# Fitting a helical minibinder to the PH domain of ORP1

A phenylalanine, the second of an adjacent pair, marks a loop in the PH domain of human oxysterol-binding protein-related protein 1 (ORP1). The site combines these aromatic rings with arginines, lysines and a tyrosine, and the binder set against it is a helical protein of 93 residues.

Target sequence: LKRYEGPLWKSSRFFGWRLFWVVLEHGVLSWYRKQPDAVHNIYRQGCKHLTQAVCTVKSTDSCLFFIKCFDDTIHGFRVPKNSLQQSREDWLEAIEEHSA

Starting design: SAEEAERSIRGYMGELESDIAEMRRFLRSGRIPSERERRRLRRILARIDRDYDEIDRLAPRVADPEVRERALRLLAEAYRLMAQAEEEGERAA

A model of the two together, with the target as the first chain:
Amino acid sequence: LKRYEGPLWKSSRFFGWRLFWVVLEHGVLSWYRKQPDAVHNIYRQGCKHLTQAVCTVKSTDSCLFFIKCFDDTIHGFRVPKNSLQQSREDWLEAIEEHSA
Amino acid sequence: SAEEAERSIRGYMGELESDIAEMRRFLRSGRIPSERERRRLRRILARIDRDYDEIDRLAPRVADPEVRERALRLLAEAYRLMAQAEEEGERAA
């Protein structure tokens, strides 16, 4: 499986929407405050195993998607509007590859 | 100077220690945070982010490697606790 990474907004009930550098590797989704932290694997802000994860979207918002993890937690993400290099669908494809 | 950088970093370390203690008390309580408590946690996270930026900027100037190492351990613990708070909040939903 190929490492896939880039910026995503992530929702938190306690902290609101925060921009993270998100890394998808070895079936694990991880998020860091910034890219150098991800390169050095320090100060990781969280992670989730994607085993049997299911993605959903809303047709009215092309940047928004959700991941329901095996532990039944639901995590919301938004692709930054000015990202010309990665679409929501690019992320969904990568996530499906890591969750299979 | 090296002495000024060390003094500043020790100040940020003190802030981190205080925030860590407050976060640990909150997490041990097991309570669902009120709106006021959520705002407090957001302010703590913002301070941790600022302390991280300042420690990262100052660390090369500090002569004592033990000070640098301890500051990094405090940052790692602070972010670990924030990650725990977020994870527990997601489960409570």
């Amino acid at each position: 499986l190929k490492r896939y990474e880039g910026p995503l907004w992530k929702s938190s009930r306690f902290f609101g929407w925060r921009l993270f550098w998100v890394v998808l590797e070895h079936g694990v989704l991880s998020w860091y405050r910034k890219q150098p932290d991800a390169v050095h694997n320090i100060y990781r802000q969280g992670c989730k195993h994607l085993t049997q994860a299911v993605c959903t979207v809303k047709s009215t918002d092309s940047c928004l998607f959700f991941i329901k993890c095996f532990d039944d937690t639901i995590h919301g993400f938004r692709v930054p509007k000015n990202s010309l290099q990665q679409s929501r669908e690019d992320w969904l494809e990568a996530i499906e590859e890591h969750s299979a | 100077s090296a002495e000024e950088a060390e003094r500043s970093i020790r100040g940020y370390m003190g802030e981190l220690e205080s925030d860590i203690a407050e976060m640990r008390r909150f997490l041990r309580s097991g309570r669902i945070p009120s709106e006021r408590e959520r705002r407090r946690l957001r302010r703590i996270l913002a301070r941790i982010d600022r302390d991280y930026d300042e420690i990262d900027r100052l660390a090369p100037r500090v002569a004592d490697p033990e000070v640098r190492e301890r500051a990094l351990r405090l940052l790692a613990e602070a972010y670990r606790l924030m990650a725990q708070a977020e994870e527990e909040g997601e489960r409570a939903a």

All structures and binding changes here are computed predictions, not measurements.

At the start, binder Pro33, in a loop, lies against target Phe14. The binder's second helix reaches target Phe15, Arg18, Arg33 and Lys34, while its third runs past target Tyr43, Gln45 and Phe15. Each round makes replacements in the reference, the best design so far, and is judged against it.

## Round 1: E86R

E86R, in the third helix, is predicted to be neutral, and the reference stands. The glutamate rests on target Ser12 and Phe15. In a shifted pose, arginine hydrogen-bonds to the target's Phe15 backbone but lies against its Arg18. Repulsion between like charges may cancel the value of new packing on the phenylalanine pair.

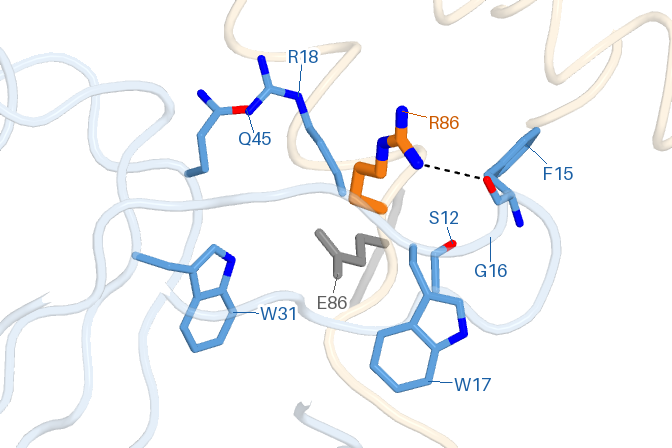
E86R, with the old side chain gray, the new one orange, and target residues including Ser12, Phe15 and Arg18 blue. Only one of the repeated predictions is pictured each time, with dashes for its possible hydrogen bonds; the description keeps to bonds found in a majority of the models.

## Round 2: D49Q and L75S

With D49Q and L75S, the design is predicted to bind far worse and is set aside. Binder Asp49, in the second helix, forms salt bridges with target Arg18 and Arg33, and binder Leu75, in the third, meets target Tyr43. The variant cannot be placed reliably. Lost charge, lost hydrophobic surface or both could be responsible.

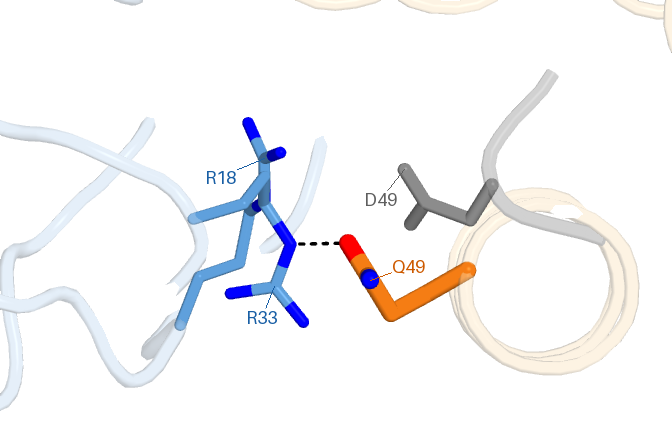
D49Q beside target Arg18 and Arg33.

## Round 3: A76D and E88A

A76D and E88A, both in the third helix, are predicted to improve binding greatly, and both enter the reference. Binder Ala76 packs against target Tyr43, which aspartate only grazes, and neither residue at binder position 88 holds a lasting contact. Farther away, binder Met23 and Leu27 gain contact with target Phe15 and Phe14 respectively, and binder Arg38 bonds to the target's Arg13 backbone. Closer engagement of this loop may explain the gain, but neither replacement can be credited alone.

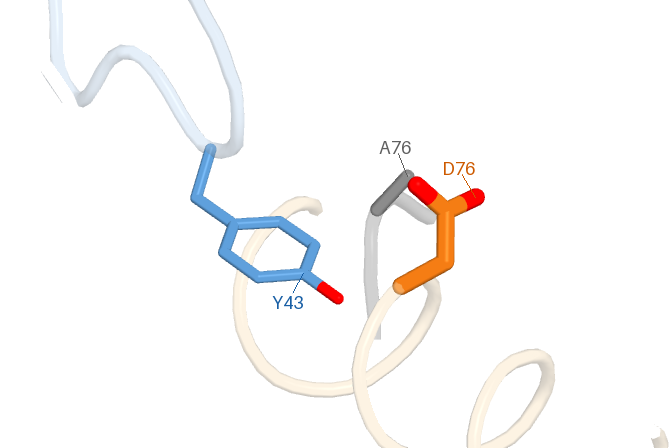
A76D beside target Tyr43.

## Round 4: L45I, D49E, A83D and A88E

The combination of L45I, D49E, A83D and A88E is expected to give a much weaker binder and is dropped. In the reference, binder Leu45 lies on target Phe15 and Arg18, Asp49 pairs with target Arg33, and Ala83 meets target Gln45; binder Ala88 has no steady partner. The variant has no dependable pose, so altered shape cannot be separated from added negative charge.

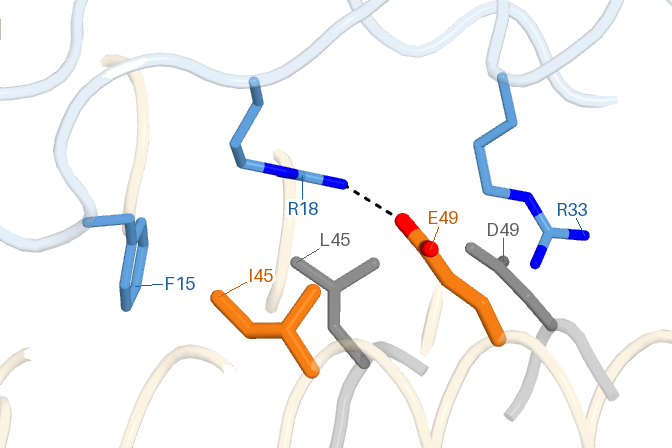
D49E and L45I with target Phe15, Arg18 and Arg33.

## Round 5: P33A

P33A makes the design far less likely to bind, by the model, so proline stays. Its ring lies against target Phe14, whereas the alanine variant finds no convincing placement. Proline probably supplies both a surface suited to an aromatic ring and stiffness in the binder's loop.

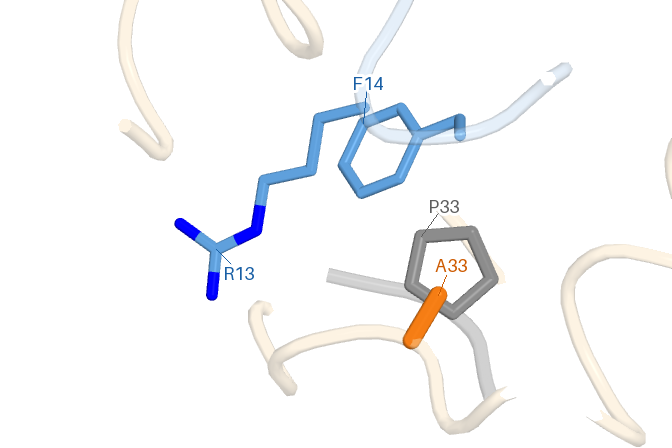
P33A near target Arg13 and Phe14.

## Round 6: A85V

A85V, in the third helix, is predicted to be strongly deleterious and is not kept. Alanine touches target Phe14 and Phe15, but valine retains only Phe14. The pose shifts, and binder Met23, Leu27 and Pro33 lose their packing on the pair. The branched side chain appears too bulky for this spot.

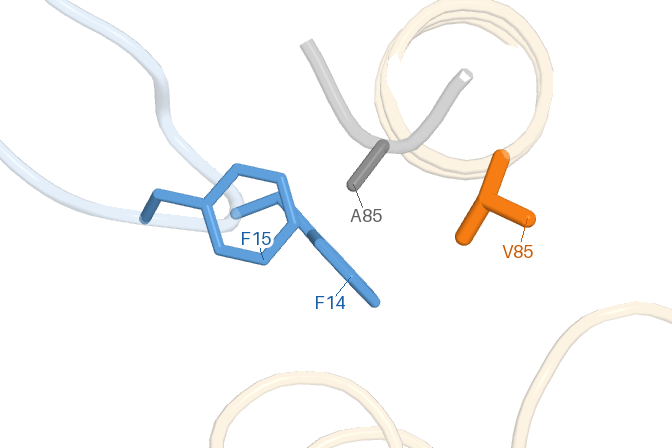
A85V with target Phe14 and Phe15.

## Round 7: E86D

E86D is predicted to impair binding severely, and glutamate remains. In the current reference, binder Glu86 hydrogen-bonds to target Ser12, contacts target Phe15 and Phe20, and forms a salt bridge with target Arg18. Aspartate keeps the Ser12 and Phe15 contacts but loses the others. Since the charge is unchanged, the missing methylene suggests a problem of reach.

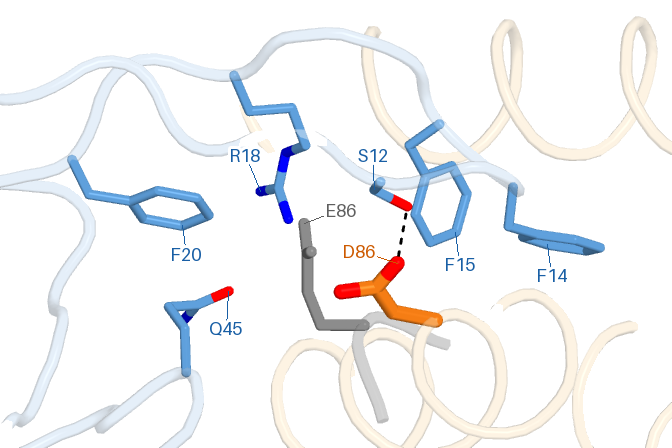
E86D among target Ser12, Phe15, Arg18 and Phe20.

## Round 8: M23W

The M23W variant is predicted to bind far worse and is discarded. Binder Met23 reaches from the first helix to target Phe15, and with tryptophan the complex has no trustworthy arrangement. A large, rigid indole may not fit where a flexible chain does.

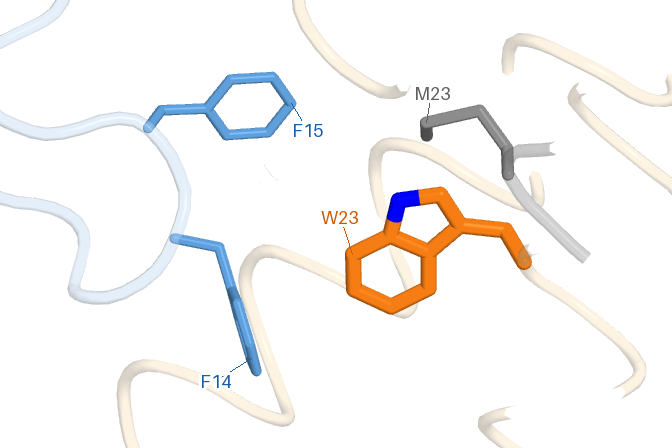
M23W near target Phe14 and Phe15.

## Round 9: A83N

A83N is expected to yield a weaker binder, leaving the reference unchanged. Alanine, in the third helix, sits against target Gln45, while asparagine meets target Gly46 in a displaced pose. Binder Met23 and Leu27 lose the phenylalanine pair, suggesting that a small side chain here helps seat the whole binder.

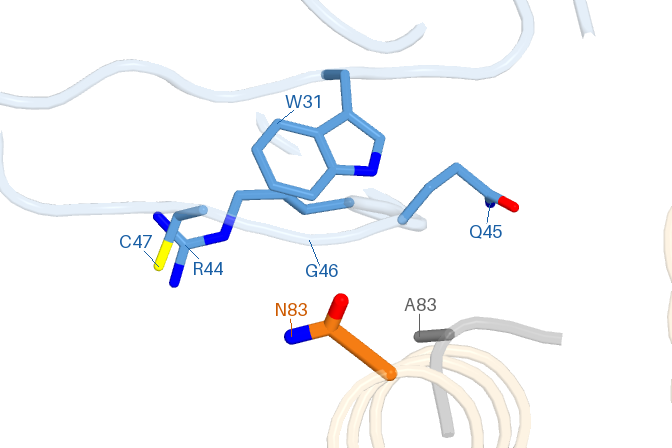
A83N with target Trp31, Gln45 and Gly46.

## Round 10: Y52L, D53E, M82L and G89R

Together, Y52L, D53E, M82L and G89R are predicted to be deleterious, and none is retained. In the second helix, binder Tyr52 contacts target Lys34 and Tyr43 and hydrogen-bonds to target Asp37, while binder Asp53 pairs with target Arg33 and Lys34. Their replacements merely brush the target, as both residues at binder position 82 do. The new Arg89 bonds to the target's Asp71 backbone, apparently too little to offset the losses.

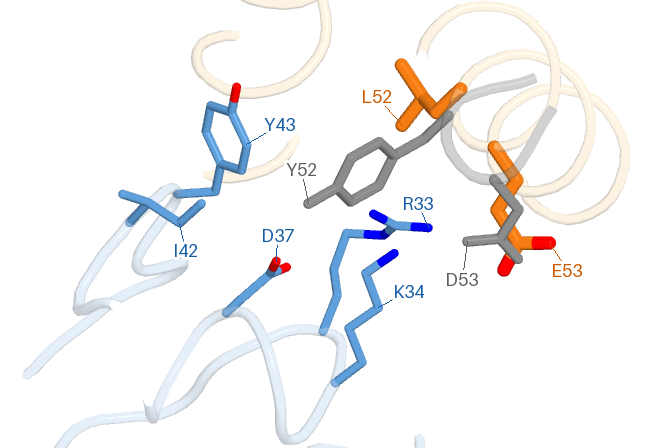
Y52L and D53E with target Arg33, Lys34, Asp37 and Tyr43.

## Round 11: D76V

D76V is predicted to be beneficial and joins the reference. Where aspartate hardly meets target Tyr43, valine packs against it, and binder Leu75 regains contact with the same residue. A nonpolar patch on the third helix plausibly suits the aromatic ring better than a carboxylate does.

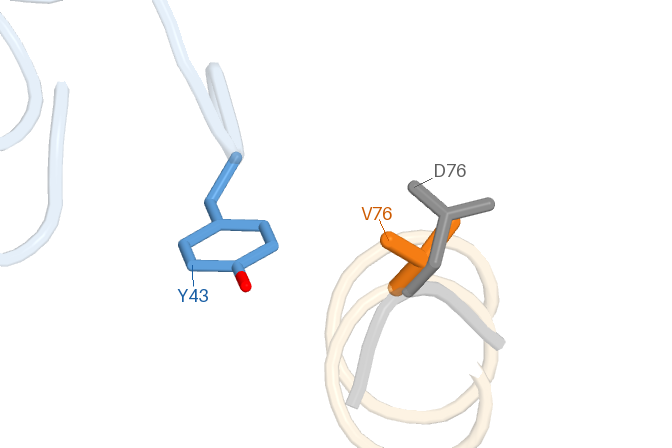
D76V beside target Tyr43.

## Round 12: Y79S

With Y79S, the design is predicted to bind much worse, and the reference holds. Serine preserves this third-helix position's contact with target Tyr43 and its backbone hydrogen bond to target Gln45, but loses the tyrosine's packing against target Arg33. Binder Ile32 and Arg38 also lose contacts with the phenylalanine loop. Other contacts form, however, so the size of the drop is not fully explained.

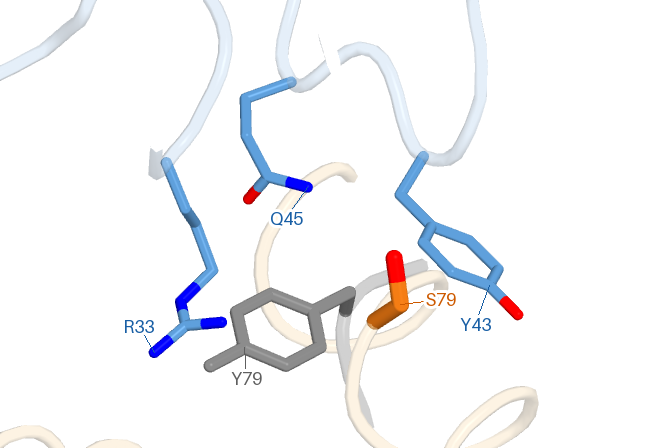
Y79S with target Arg33, Tyr43 and Gln45.

## Round 13: P33H, L41V, A85W and E86T

P33H, L41V, A85W and E86T leave the design far less likely to bind, by the model, and are rejected. Each original residue touches target Phe14, Phe15 or both, and binder Glu86 also pairs with target Arg18. No reliable pose emerges. This fits the earlier sensitivity of binder positions 33, 85 and 86 without singling out a cause.

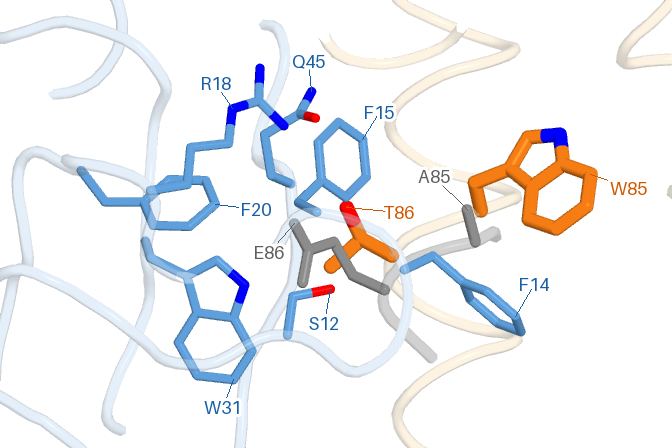
E86T and A85W with target Phe14, Phe15, Arg18 and Phe20.

## Round 14: V76D and Y79S

V76D with Y79S is predicted to impair binding and is not carried forward. Binder Ser79 keeps target Tyr43 but lacks the tyrosine's contacts with target Arg33 and Gln45. Binder Asp76 packs against target Tyr43, as valine does, and adds a hydrogen bond to it. That bond may be why the setback is smaller than with Y79S alone.

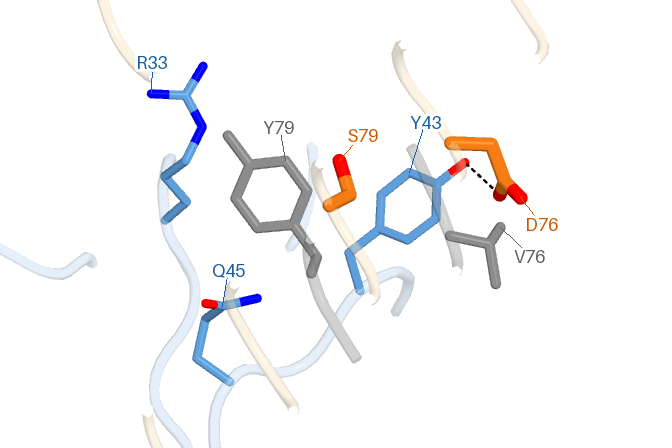
Y79S and V76D with target Arg33, Tyr43 and Gln45.

## Round 15: I9A, D49E, Y52F and Y79S

The design with I9A, D49E, Y52F and Y79S is predicted to bind slightly better and becomes the reference. Binder Asp49 by now only packs against target Arg33, whereas the longer glutamate forms salt bridges with it and with target Arg18. Binder Phe52 keeps target Tyr43 but gives up target Lys34 and Asp37. Binder Ser79 loses target Arg33 and adds a hydrogen bond to target Gln45. Position 9, in the binder's first helix, has no steady contact either way.

The new polar bonds may offset the lost packing. Both D49E and Y79S appear in earlier discarded variants, so their value may depend on the accompanying residues.

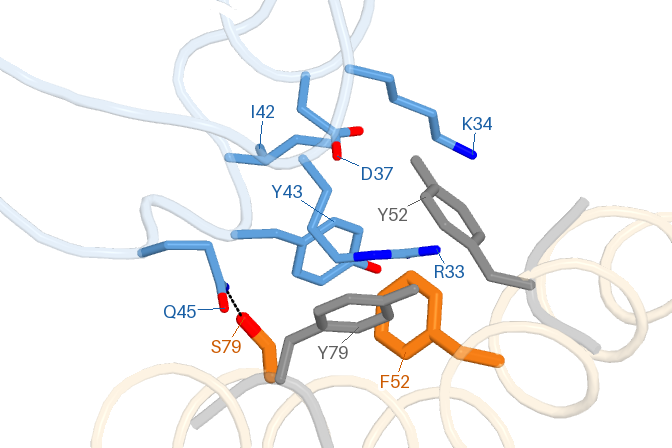
Y52F and Y79S with target Arg33, Lys34, Asp37, Tyr43 and Gln45.

## Round 16: L81V

L81V is expected to make a slightly stronger binder and is kept. Neither side chain at this third-helix position contacts the target consistently. Elsewhere, binder Leu41 meets target Phe15, binder Glu90 pairs with target Lys48, and the backbones of binder Arg91 and target Ile74 hydrogen-bond. Any benefit is presumably indirect, perhaps through adjusted helix packing.

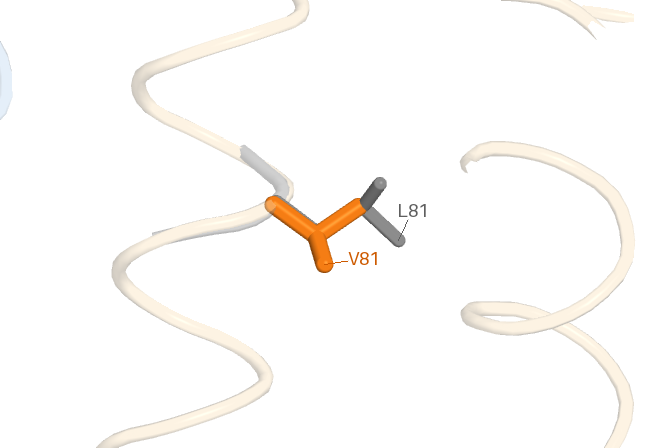
L81V, with no target residue close enough to be drawn.

## What the target wants from a binder

The best design overall comes from round 16. It carries I9A, D49E, Y52F, A76V, Y79S, L81V and E88A, has a confidently modelled interface, and is predicted to bind far better than the start.

Final design: SAEEAERSARGYMGELESDIAEMRRFLRSGRIPSERERRRLRRILARIERDFDEIDRLAPRVADPEVRERALRLLVEASRVMAQAEEAGERAA

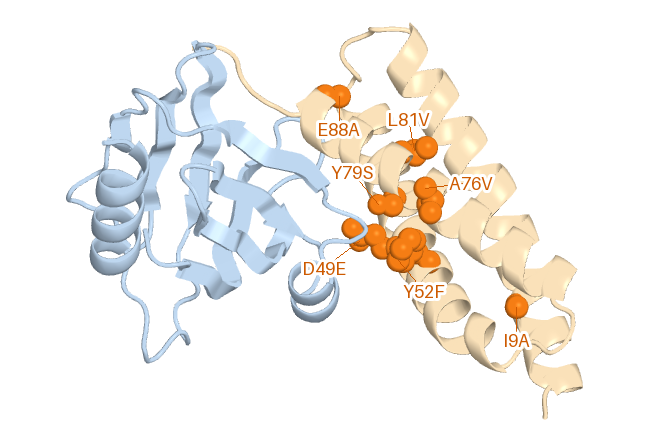
The final complex, with the target pale blue, the binder pale orange and side chains that differ from the start as orange spheres.

Around target Phe14 and Phe15, the predictions favor a close nonpolar fit: flexible Met23, rigid Pro33 and small Ala85 on the binder, accompanied by Leu41 and Leu45. Opposite target Arg18, Arg33 and Lys34, they favor carboxylates at binder positions 49, 53 and 86. The case for glutamate's length is clearest at 86, since 49 and 53 change only in combinations.

Near target Tyr43 and Gln45, the favored binder has an aromatic residue at 52, nonpolar Leu75 and Val76, and a small Ala83. Serine can replace binder Tyr79 without predicted loss only alongside the other replacements of round 15.

The predictions argue against added bulk at binder positions 23, 83 and 85, removal of the loop proline, and a shorter acid at 86.